The starting design is a 115-residue nanobody that sits against the strands and adjoining loops of a nickel transport protein from Desulfobotulus. All structures and binding effects described here are computed, and none has been measured.

Target sequence: MKFRKLLTVPLAIGFMSLPLTAMAHTPLFSCFDNADGTIYCEGGFSDGSTAAGVPVIVKNGKGEEIQRLVLSRTSDIEFEKPKGNYSVLFDGGEGHRIEIPGSQIFE

Starting binder sequence: EVQLVESGGGLVQAGESLRLSCAASGSIFGISQVGWYRQPPGKQREGVAAISVWGRIHYAESVKGRFAISKANAKNTVYLQMNSLRPEDTAVYYCKVQLGATEYWGQGTQVTVSS

The predicted pose of the binder on its target:
Amino acid sequence: MKFRKLLTVPLAIGFMSLPLTAMAHTPLFSCFDNADGTIYCEGGFSDGSTAAGVPVIVKNGKGEEIQRLVLSRTSDIEFEKPKGNYSVLFDGGEGHRIEIPGSQIFE
Amino acid sequence: EVQLVESGGGLVQAGESLRLSCAASGSIFGISQVGWYRQPPGKQREGVAAISVWGRIHYAESVKGRFAISKANAKNTVYLQMNSLRPEDTAVYYCKVQLGATEYWGQGTQVTVSS
Repeated sequence: MKFRKLLTVPLAIGFMSLPLTAMAHTPLFSCFDNADGTIYCEGGFSDGSTAAGVPVIVKNGKGEEIQRLVLSRTSDIEFEKPKGNYSVLFDGGEGHRIEIPGSQIFE
Repeated sequence: EVQLVESGGGLVQAGESLRLSCAASGSIFGISQVGWYRQPPGKQREGVAAISVWGRIHYAESVKGRFAISKANAKNTVYLQMNSLRPEDTAVYYCKVQLGATEYWGQGTQVTVSS
């Protein structure tokens, strides 16, 4: 008597095609500390589309928005490093958000 | 789902080298940021080295010139070569992969450097 319903996953039709879904619109976002008092971030999407104009929100340690920016035409931005704890949110819309804590942003 | 398996930690004497590896269960390193973080005893986790999705490499100041991060996309593996180790490099080392909105962390591997 096995009660494990294994199985039954009907959408296993495929074989797993490697990253054809990498052509999906997956957000990409990275931030680095320039060590001159500024933070540099760049964004993009896995299908090669631009992230220009995507909002970038800087939050303090309480999660409150302290600065609101948008990525430039080259899909990057620089801003003054916040004092204290902070995070940086790439807001590409529902399902396309990446939030990076300031503690993970280094040179 | 991506699983990360770290290896290469251990106990060494100051001045020696170690190489950490982090193997991923899928072909994801071409579209992800990958990096190494460490948590020293009694301290917060801190960044060590990272490769952005665009190939830029960054190091914490305390490890520049001694550590080298690399990845082999065909092997789904990221490495951290750690040279000239010091007692203050003692920590649990974690690899991290940021794939889209999702981040994955390894379980950590202990590196202990005795004087």

Residues are numbered sequentially along each chain, not by an antibody scheme. Of the binder's three recognition loops, CDR1 to CDR3, the second does most of the packing, covering target Leu28, Phe32, Glu42 and Phe106. Binder Gln33 in CDR1 hydrogen-bonds to target Ser30, and binder Lys96 in CDR3 to target Gln104, while the framework meets target Gln104 and Glu107. This design is the first running best.

## Variant 1: positions 54 and 58

Changing tryptophan 54 to glutamine and histidine 58 to tryptophan, both in CDR2, is predicted to weaken binding. Binder Trp54 lies against target Leu28, Glu42 and Gly43, and binder His58 against target Phe32, Phe106 and Glu107. The variant cannot be placed reliably. Losing one broad ring or crowding in another could be responsible, and neither substitution is kept.

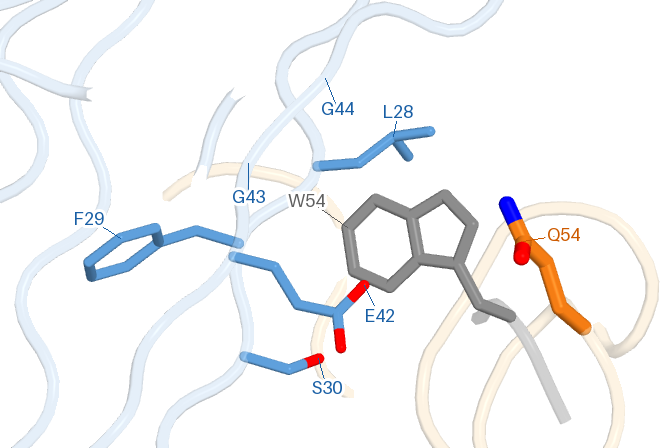
Tryptophan 54 to glutamine, overlaid on the earlier pose, with the old side chain gray, the new one orange and target residues, including Leu28 and Glu42, blue. Each close-up shows one of several predicted models, with close polar atoms joined by dashes; a bond that most other predictions lack is treated as absent in the text.

## Variant 2: positions 52 and 101

With serine 52 to arginine in CDR2 and alanine 101 to serine in CDR3, predicted binding is weaker. In the running best, which stays, Ser52 rests on target Phe32 and Ala101 grazes target Pro27, Arg97 and Ile98. No dependable pose emerges. Arginine may be too long for the space, but the two effects cannot be separated here.

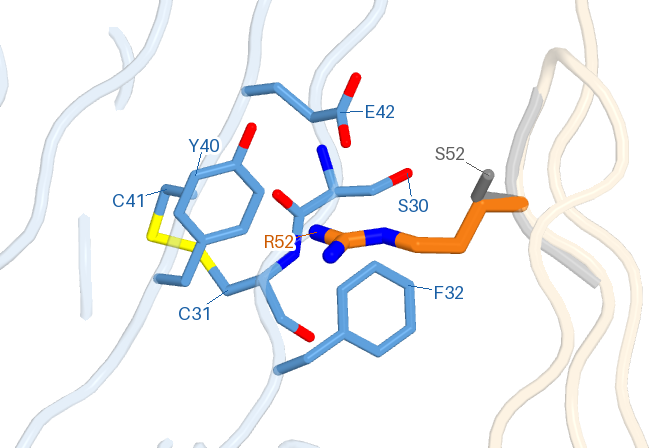
Serine 52 to arginine, overlaid on the earlier pose beside target Ser30, Phe32 and Glu42.

## Variant 3: positions 56 and 100

Arginine 56 to isoleucine in CDR2, paired with glycine 100 to leucine in CDR3, is predicted to impair binding. Isoleucine cannot reproduce the arginine's salt bridge to target Glu42, and leucine adds bulk where glycine skims target Thr26, Pro27 and Ile98. The pose is too uncertain to show what matters, and the pair is dropped.

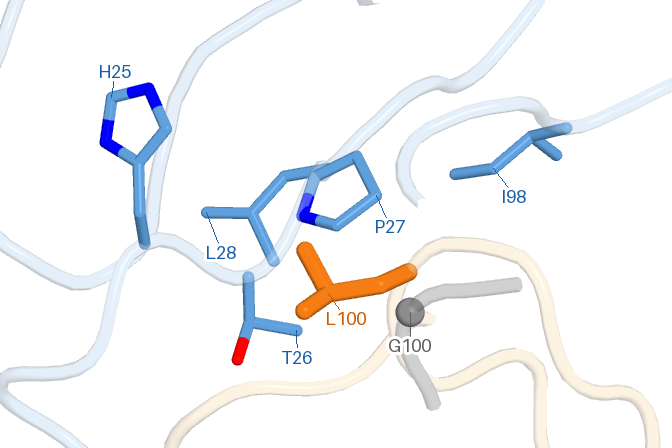
Glycine 100 to leucine, overlaid on the earlier pose near target Thr26, Pro27 and Ile98.

## Variant 4: position 52

On its own, serine 52 to histidine is predicted to be damaging. The small serine fits against target Phe32, whereas the histidine variant finds no clear placement, suggesting that a rigid ring is hard to accommodate here. Serine stays.

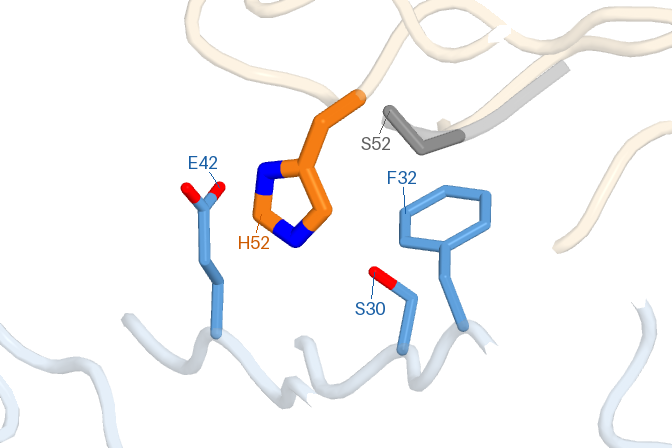
Serine 52 to histidine, with target Ser30, Phe32 and Glu42.

## Variant 5: position 56

Arginine 56 to glycine leaves predicted binding about the same. The salt bridge to target Glu42 disappears and glycine makes no lasting contact, so this charge pair seems dispensable, perhaps because water competes for both partners. The running best is unchanged.

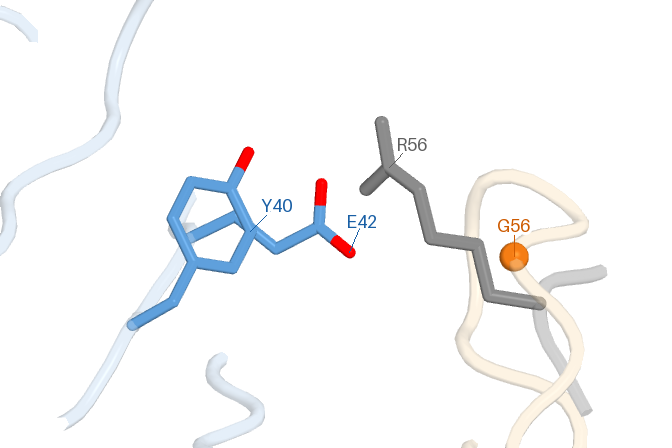
Arginine 56 to glycine, with target Tyr40 and Glu42.

## Variant 6: positions 52, 58 and 100

Together, serine 52 to asparagine, histidine 58 to arginine and glycine 100 to leucine are predicted to strengthen binding greatly. Binder Asn52 keeps the contact with target Phe32, adds one with Ser30 and hydrogen-bonds to Glu42, as a compact amide is well suited to do. Binder Arg58 lies on target Phe32 and Phe106, where its flat, positive end may suit the aromatic rings, but gives up histidine's contact with Glu107. Binder Leu100, like glycine, only brushes the target.

Elsewhere, binder Ile31 gains packing on target Leu28, and binder Gln33 and Ala50 on target Phe32. Binder Tyr37 and Lys96 lose their contacts with target Gln104, and binder Val53 leaves target Leu28. No single substitution can take the credit, and all three enter the running best.

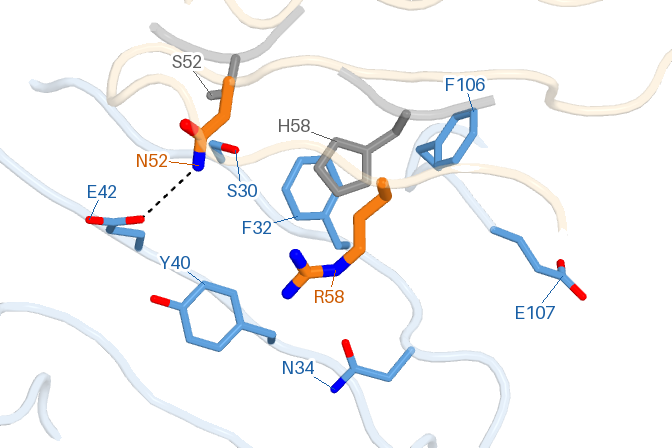
Histidine 58 to arginine and serine 52 to asparagine, with target Ser30, Phe32, Glu42 and Phe106.

## Variant 7: position 103

Predicted binding is much weaker after changing glutamate 103 to serine in CDR3. Binder Glu103 leans on target Gln104, and with serine the complex has no trustworthy pose. That contact alone does not explain so large an effect. Glutamate is retained.

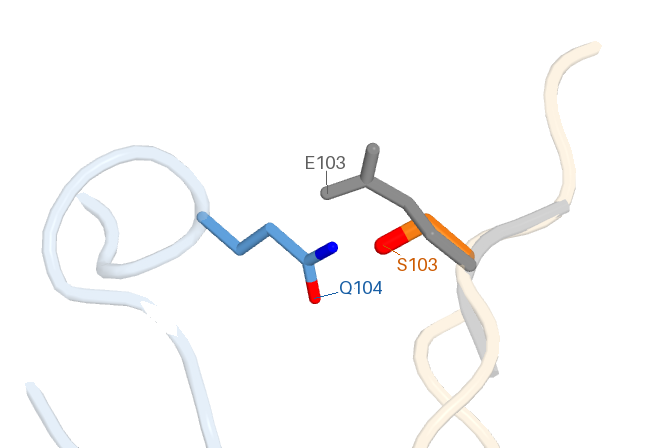
Glutamate 103 to serine, overlaid on the earlier pose beside target Gln104.

## Variant 8: positions 50, 54 and 58

With alanine 50 to leucine, tryptophan 54 to histidine and arginine 58 to tyrosine, all in CDR2, the modelled interface deteriorates sharply. Binder Ala50 and Arg58 share target Phe32 and Phe106, while binder Trp54 spans target Leu28 and Glu42 through Gly44. The new contacts cannot be read with confidence. Crowding at the phenylalanines and a smaller ring at position 54 are both plausible causes, and the set is discarded.

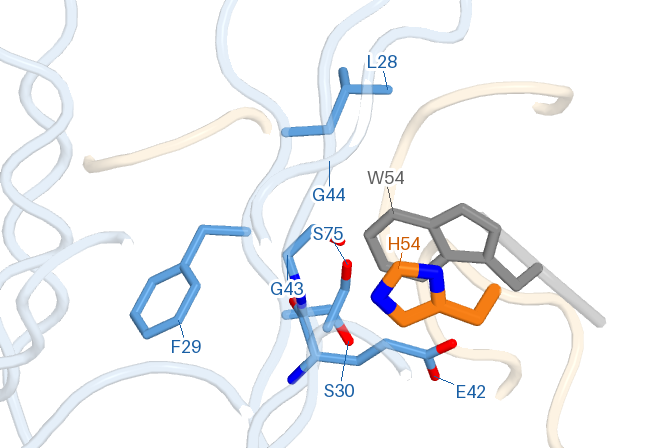
Tryptophan 54 to histidine, overlaid on the earlier pose near target Leu28, Glu42, Gly43 and Gly44.

## Variant 9: position 102

Threonine 102 to asparagine in CDR3 is predicted to improve binding. Neither residue touches the target consistently, so the effect is probably indirect. Binder Gln33 gains packing on target Ser30 and a hydrogen bond to the backbone of target Cys31. Binder Gln98 trades its hydrogen bond to target Gln104 for one to the backbone of target Phe29. Asn102 is carried forward.

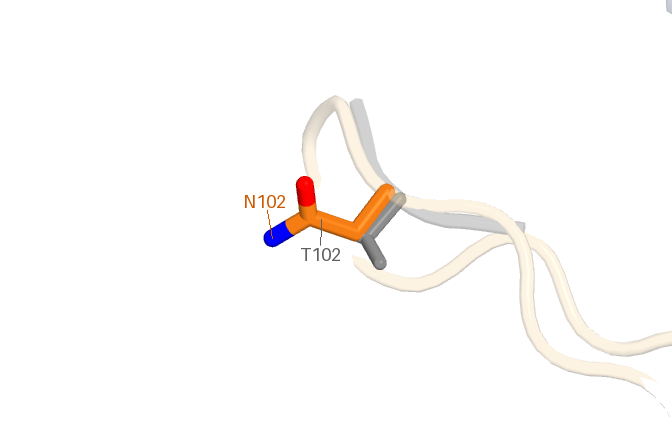
Threonine 102 to asparagine, with no target residue near enough to draw.

## Variant 10: positions 50, 58 and 103

Combining alanine 50 to leucine, arginine 58 to tyrosine and glutamate 103 to tyrosine is predicted to be severely damaging. The replaced residues cover target Phe32, Phe106 and Gln104, and binder Arg58 also hydrogen-bonds to target Asn34. The variant has no reliable placement and is set aside. It shares Leu50 and Tyr58 with variant 8, which casts suspicion on them without isolating either.

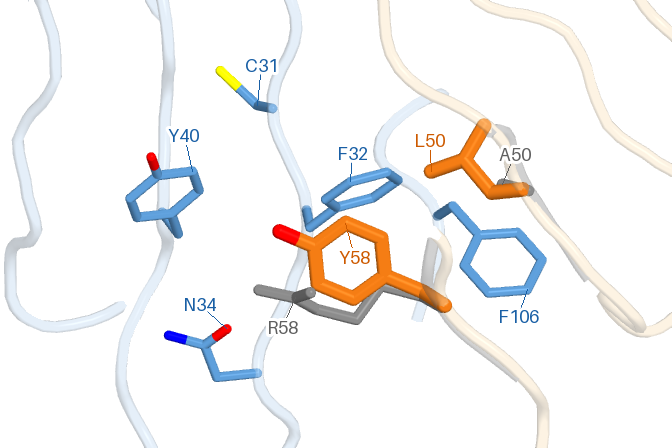
Arginine 58 to tyrosine and alanine 50 to leucine, overlaid on the earlier pose near target Phe32, Asn34 and Phe106.

## Variant 11: position 103

Glutamate 103 to leucine is predicted to weaken binding greatly. Leucine still lies against target Gln104, and binder Trp54 gains contact with target Gly44, but binder Gln33 loses its bond to the backbone of target Cys31. A nonpolar side chain may be a poor neighbour for the glutamine's amide, although the contacts explain the drop only partly. The running best stands.

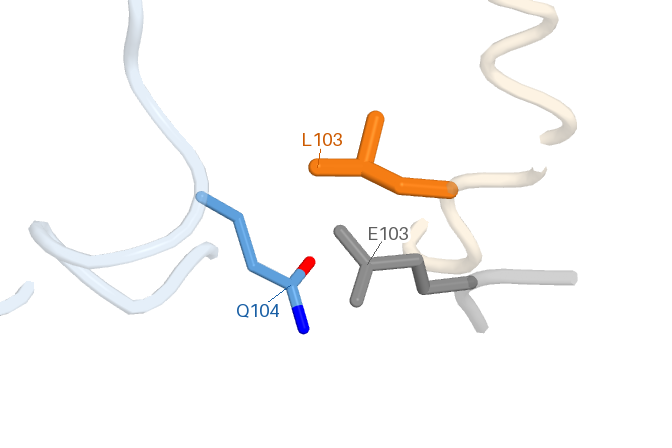
Glutamate 103 to leucine, with target Gln104.

## Variant 12: position 101

Alanine 101 to serine is predicted to be advantageous. Alanine only grazes target Ile98 and Glu99, whereas serine hydrogen-bonds to the backbone of Glu99, plausibly through a hydroxyl that adds little bulk. Ser101 joins the running best. This points to Arg52 as the likelier problem in variant 2, though the surrounding sequence has since changed.

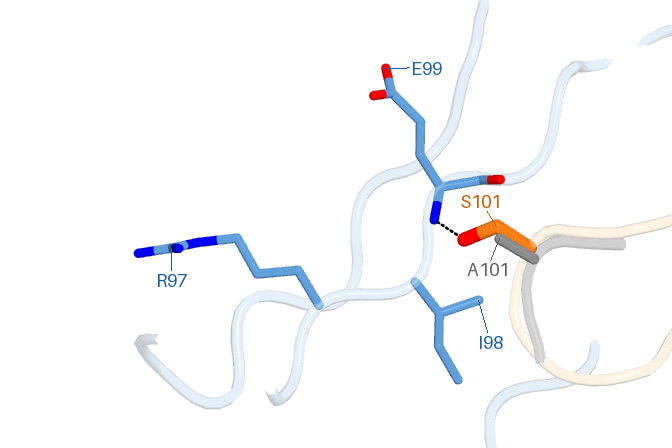
Alanine 101 to serine, with target Arg97, Ile98 and Glu99.

## Variant 13: position 101

Changing serine 101 to arginine makes predicted binding far weaker. The residue bonded to the backbone of target Glu99 is gone, and no convincing pose remains. Arginine may be too large so close to that strand, or be repelled by target Arg97. Serine is kept.

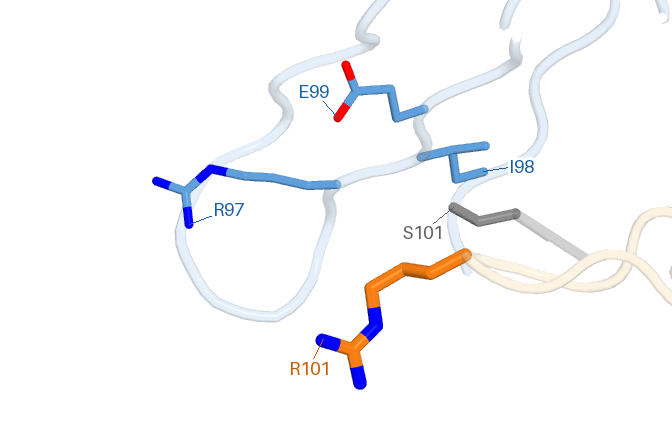
Serine 101 to arginine, with target Arg97, Ile98 and Glu99.

## Variant 14: positions 29 and 103

With phenylalanine 29 to aspartate in CDR1 and glutamate 103 to serine in CDR3, the modelled interface improves. Binder Asp29 hydrogen-bonds to target Thr26, where phenylalanine has no stable contact, and binder Ser103 replaces packing on target Gln104 with a hydrogen bond. Binder Ser32 now touches target Phe29 and bonds to its backbone, while binder Ile31 loosens from target Leu28.

Both substitutions are carried forward. Ser103 alone is predicted to be very damaging in variant 7, so its effect may depend on Asp29 or on the changes since made at binder positions 101 and 102.

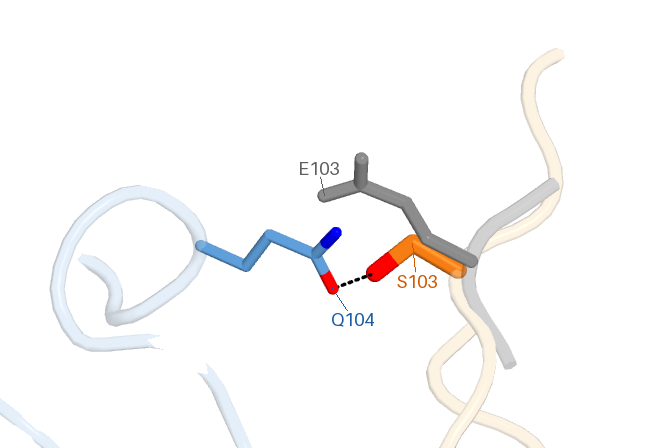
Glutamate 103 to serine, with target Gln104.

## Variant 15: positions 29 and 30

Aspartate 29 to glutamate and glycine 30 to serine, both in CDR1, are predicted to be tolerated, with little net change. Binder Glu29 gives up the bond to target Thr26 and just reaches target Ser46. The new serine, like glycine, skims target Thr26 and Leu28, and binder Leu100 gains packing on target Ile98. The lost bond appears minor or offset, and the running best is unchanged.

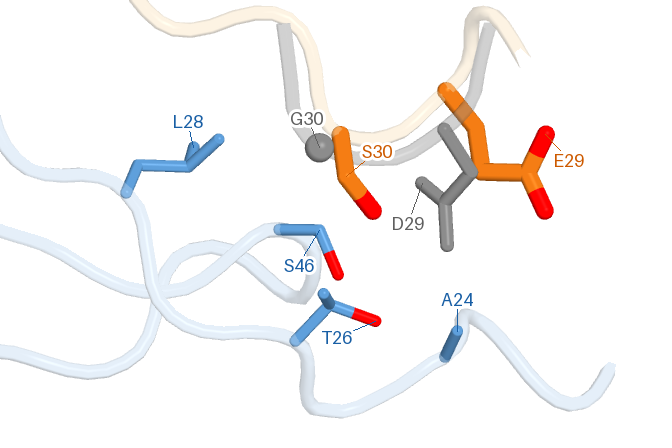
Aspartate 29 to glutamate and glycine 30 to serine, with target Thr26, Leu28 and Ser46.

## Variant 16: positions 31 and 52

Isoleucine 31 to threonine in CDR1, with asparagine 52 to isoleucine in CDR2, is predicted to impair binding. Either residue at position 31 scarcely meets target Leu28. Binder Ile52 packs against target Phe32 and Glu42 but cannot make asparagine's hydrogen bonds to Ser30 and Glu42.

The pose shifts: binder Gln33 loses its bonds to target Ser30 and Cys31, binder Ala50 leaves target Phe106, and the binder framework gains contacts with target Phe106 and Glu107. Losing the amide is a plausible cause, though it is not tested alone. Neither substitution is kept.

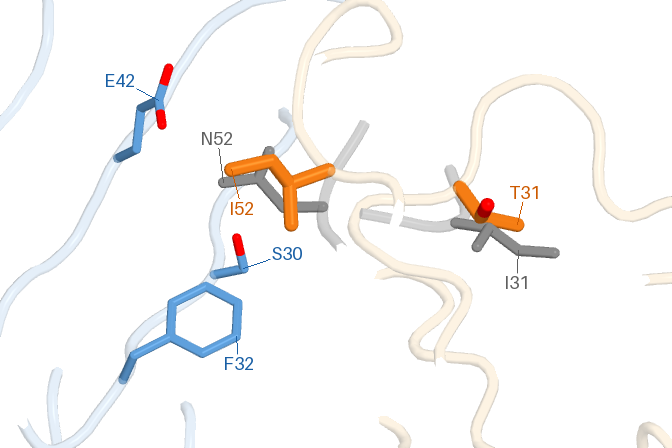
Asparagine 52 to isoleucine and isoleucine 31 to threonine, with target Ser30, Phe32 and Glu42.

## Variant 17: position 29

Predicted binding is essentially unchanged by aspartate 29 to isoleucine. Packing replaces the hydrogen bond to target Thr26, whose methyl and hydroxyl groups may accommodate either kind of partner. Aspartate stays.

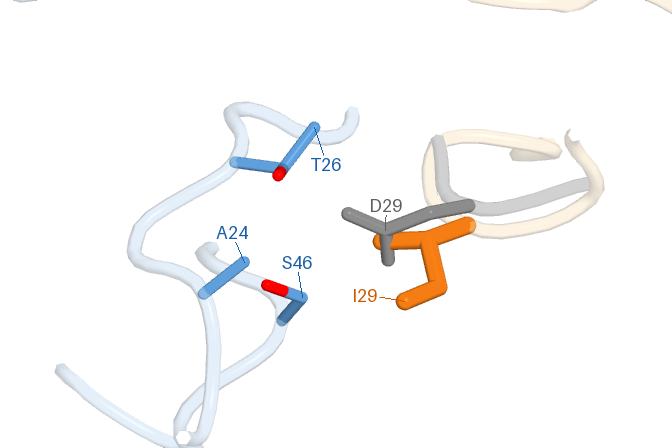
Aspartate 29 to isoleucine, with target Ala24, Thr26 and Ser46.

## What the target wants

The best design overall is variant 14, with far stronger predicted binding than the start and a confidently modelled interface. It differs from the start by Asp29, Asn52, Arg58, Leu100, Ser101, Asn102 and Ser103.

Final binder sequence: EVQLVESGGGLVQAGESLRLSCAASGSIDGISQVGWYRQPPGKQREGVAAINVWGRIRYAESVKGRFAISKANAKNTVYLQMNSLRPEDTAVYYCKVQLLSNSYWGQGTQVTVSS

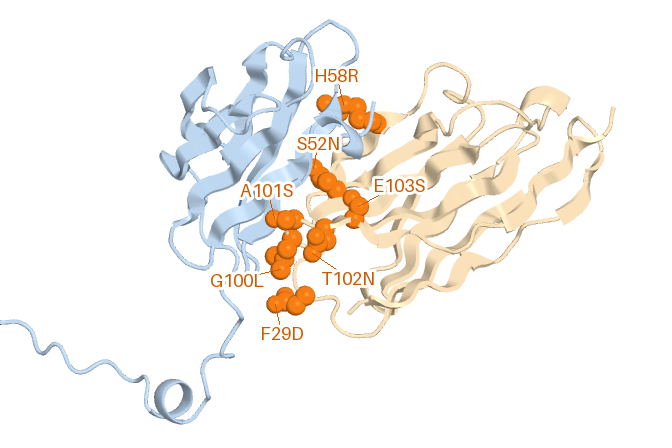
The final complex, with the target pale blue, the binder pale orange and side chains that differ from the start as orange spheres.

The predictions favor a binder that covers target Phe32 and Phe106 and hydrogen-bonds to the nearby strands. In CDR2, that means a small Ala50 and a long Arg58 over the phenylalanines, a broad Trp54 across target Leu28 and Glu42 through Gly44, and a compact, polar Asn52 linking target Ser30 and Glu42. These preferences come mostly from grouped substitutions.

Binder Ser32, Gln33, Lys96 and Ser101 bond to the target backbone, and a single substitution supports the small hydroxyl side chain at position 101. Beside target Gln104, the predictions favor a polar residue at binder position 103, with the choice depending on context. Binder Asn102 seems to help indirectly, while positions 29 and 56 allow some freedom.

The predictions disfavor bulky or nonpolar replacements at binder position 52, arginine at 101, leucine at 103, and the combinations that shrink Trp54 or pair Leu50 with Tyr58.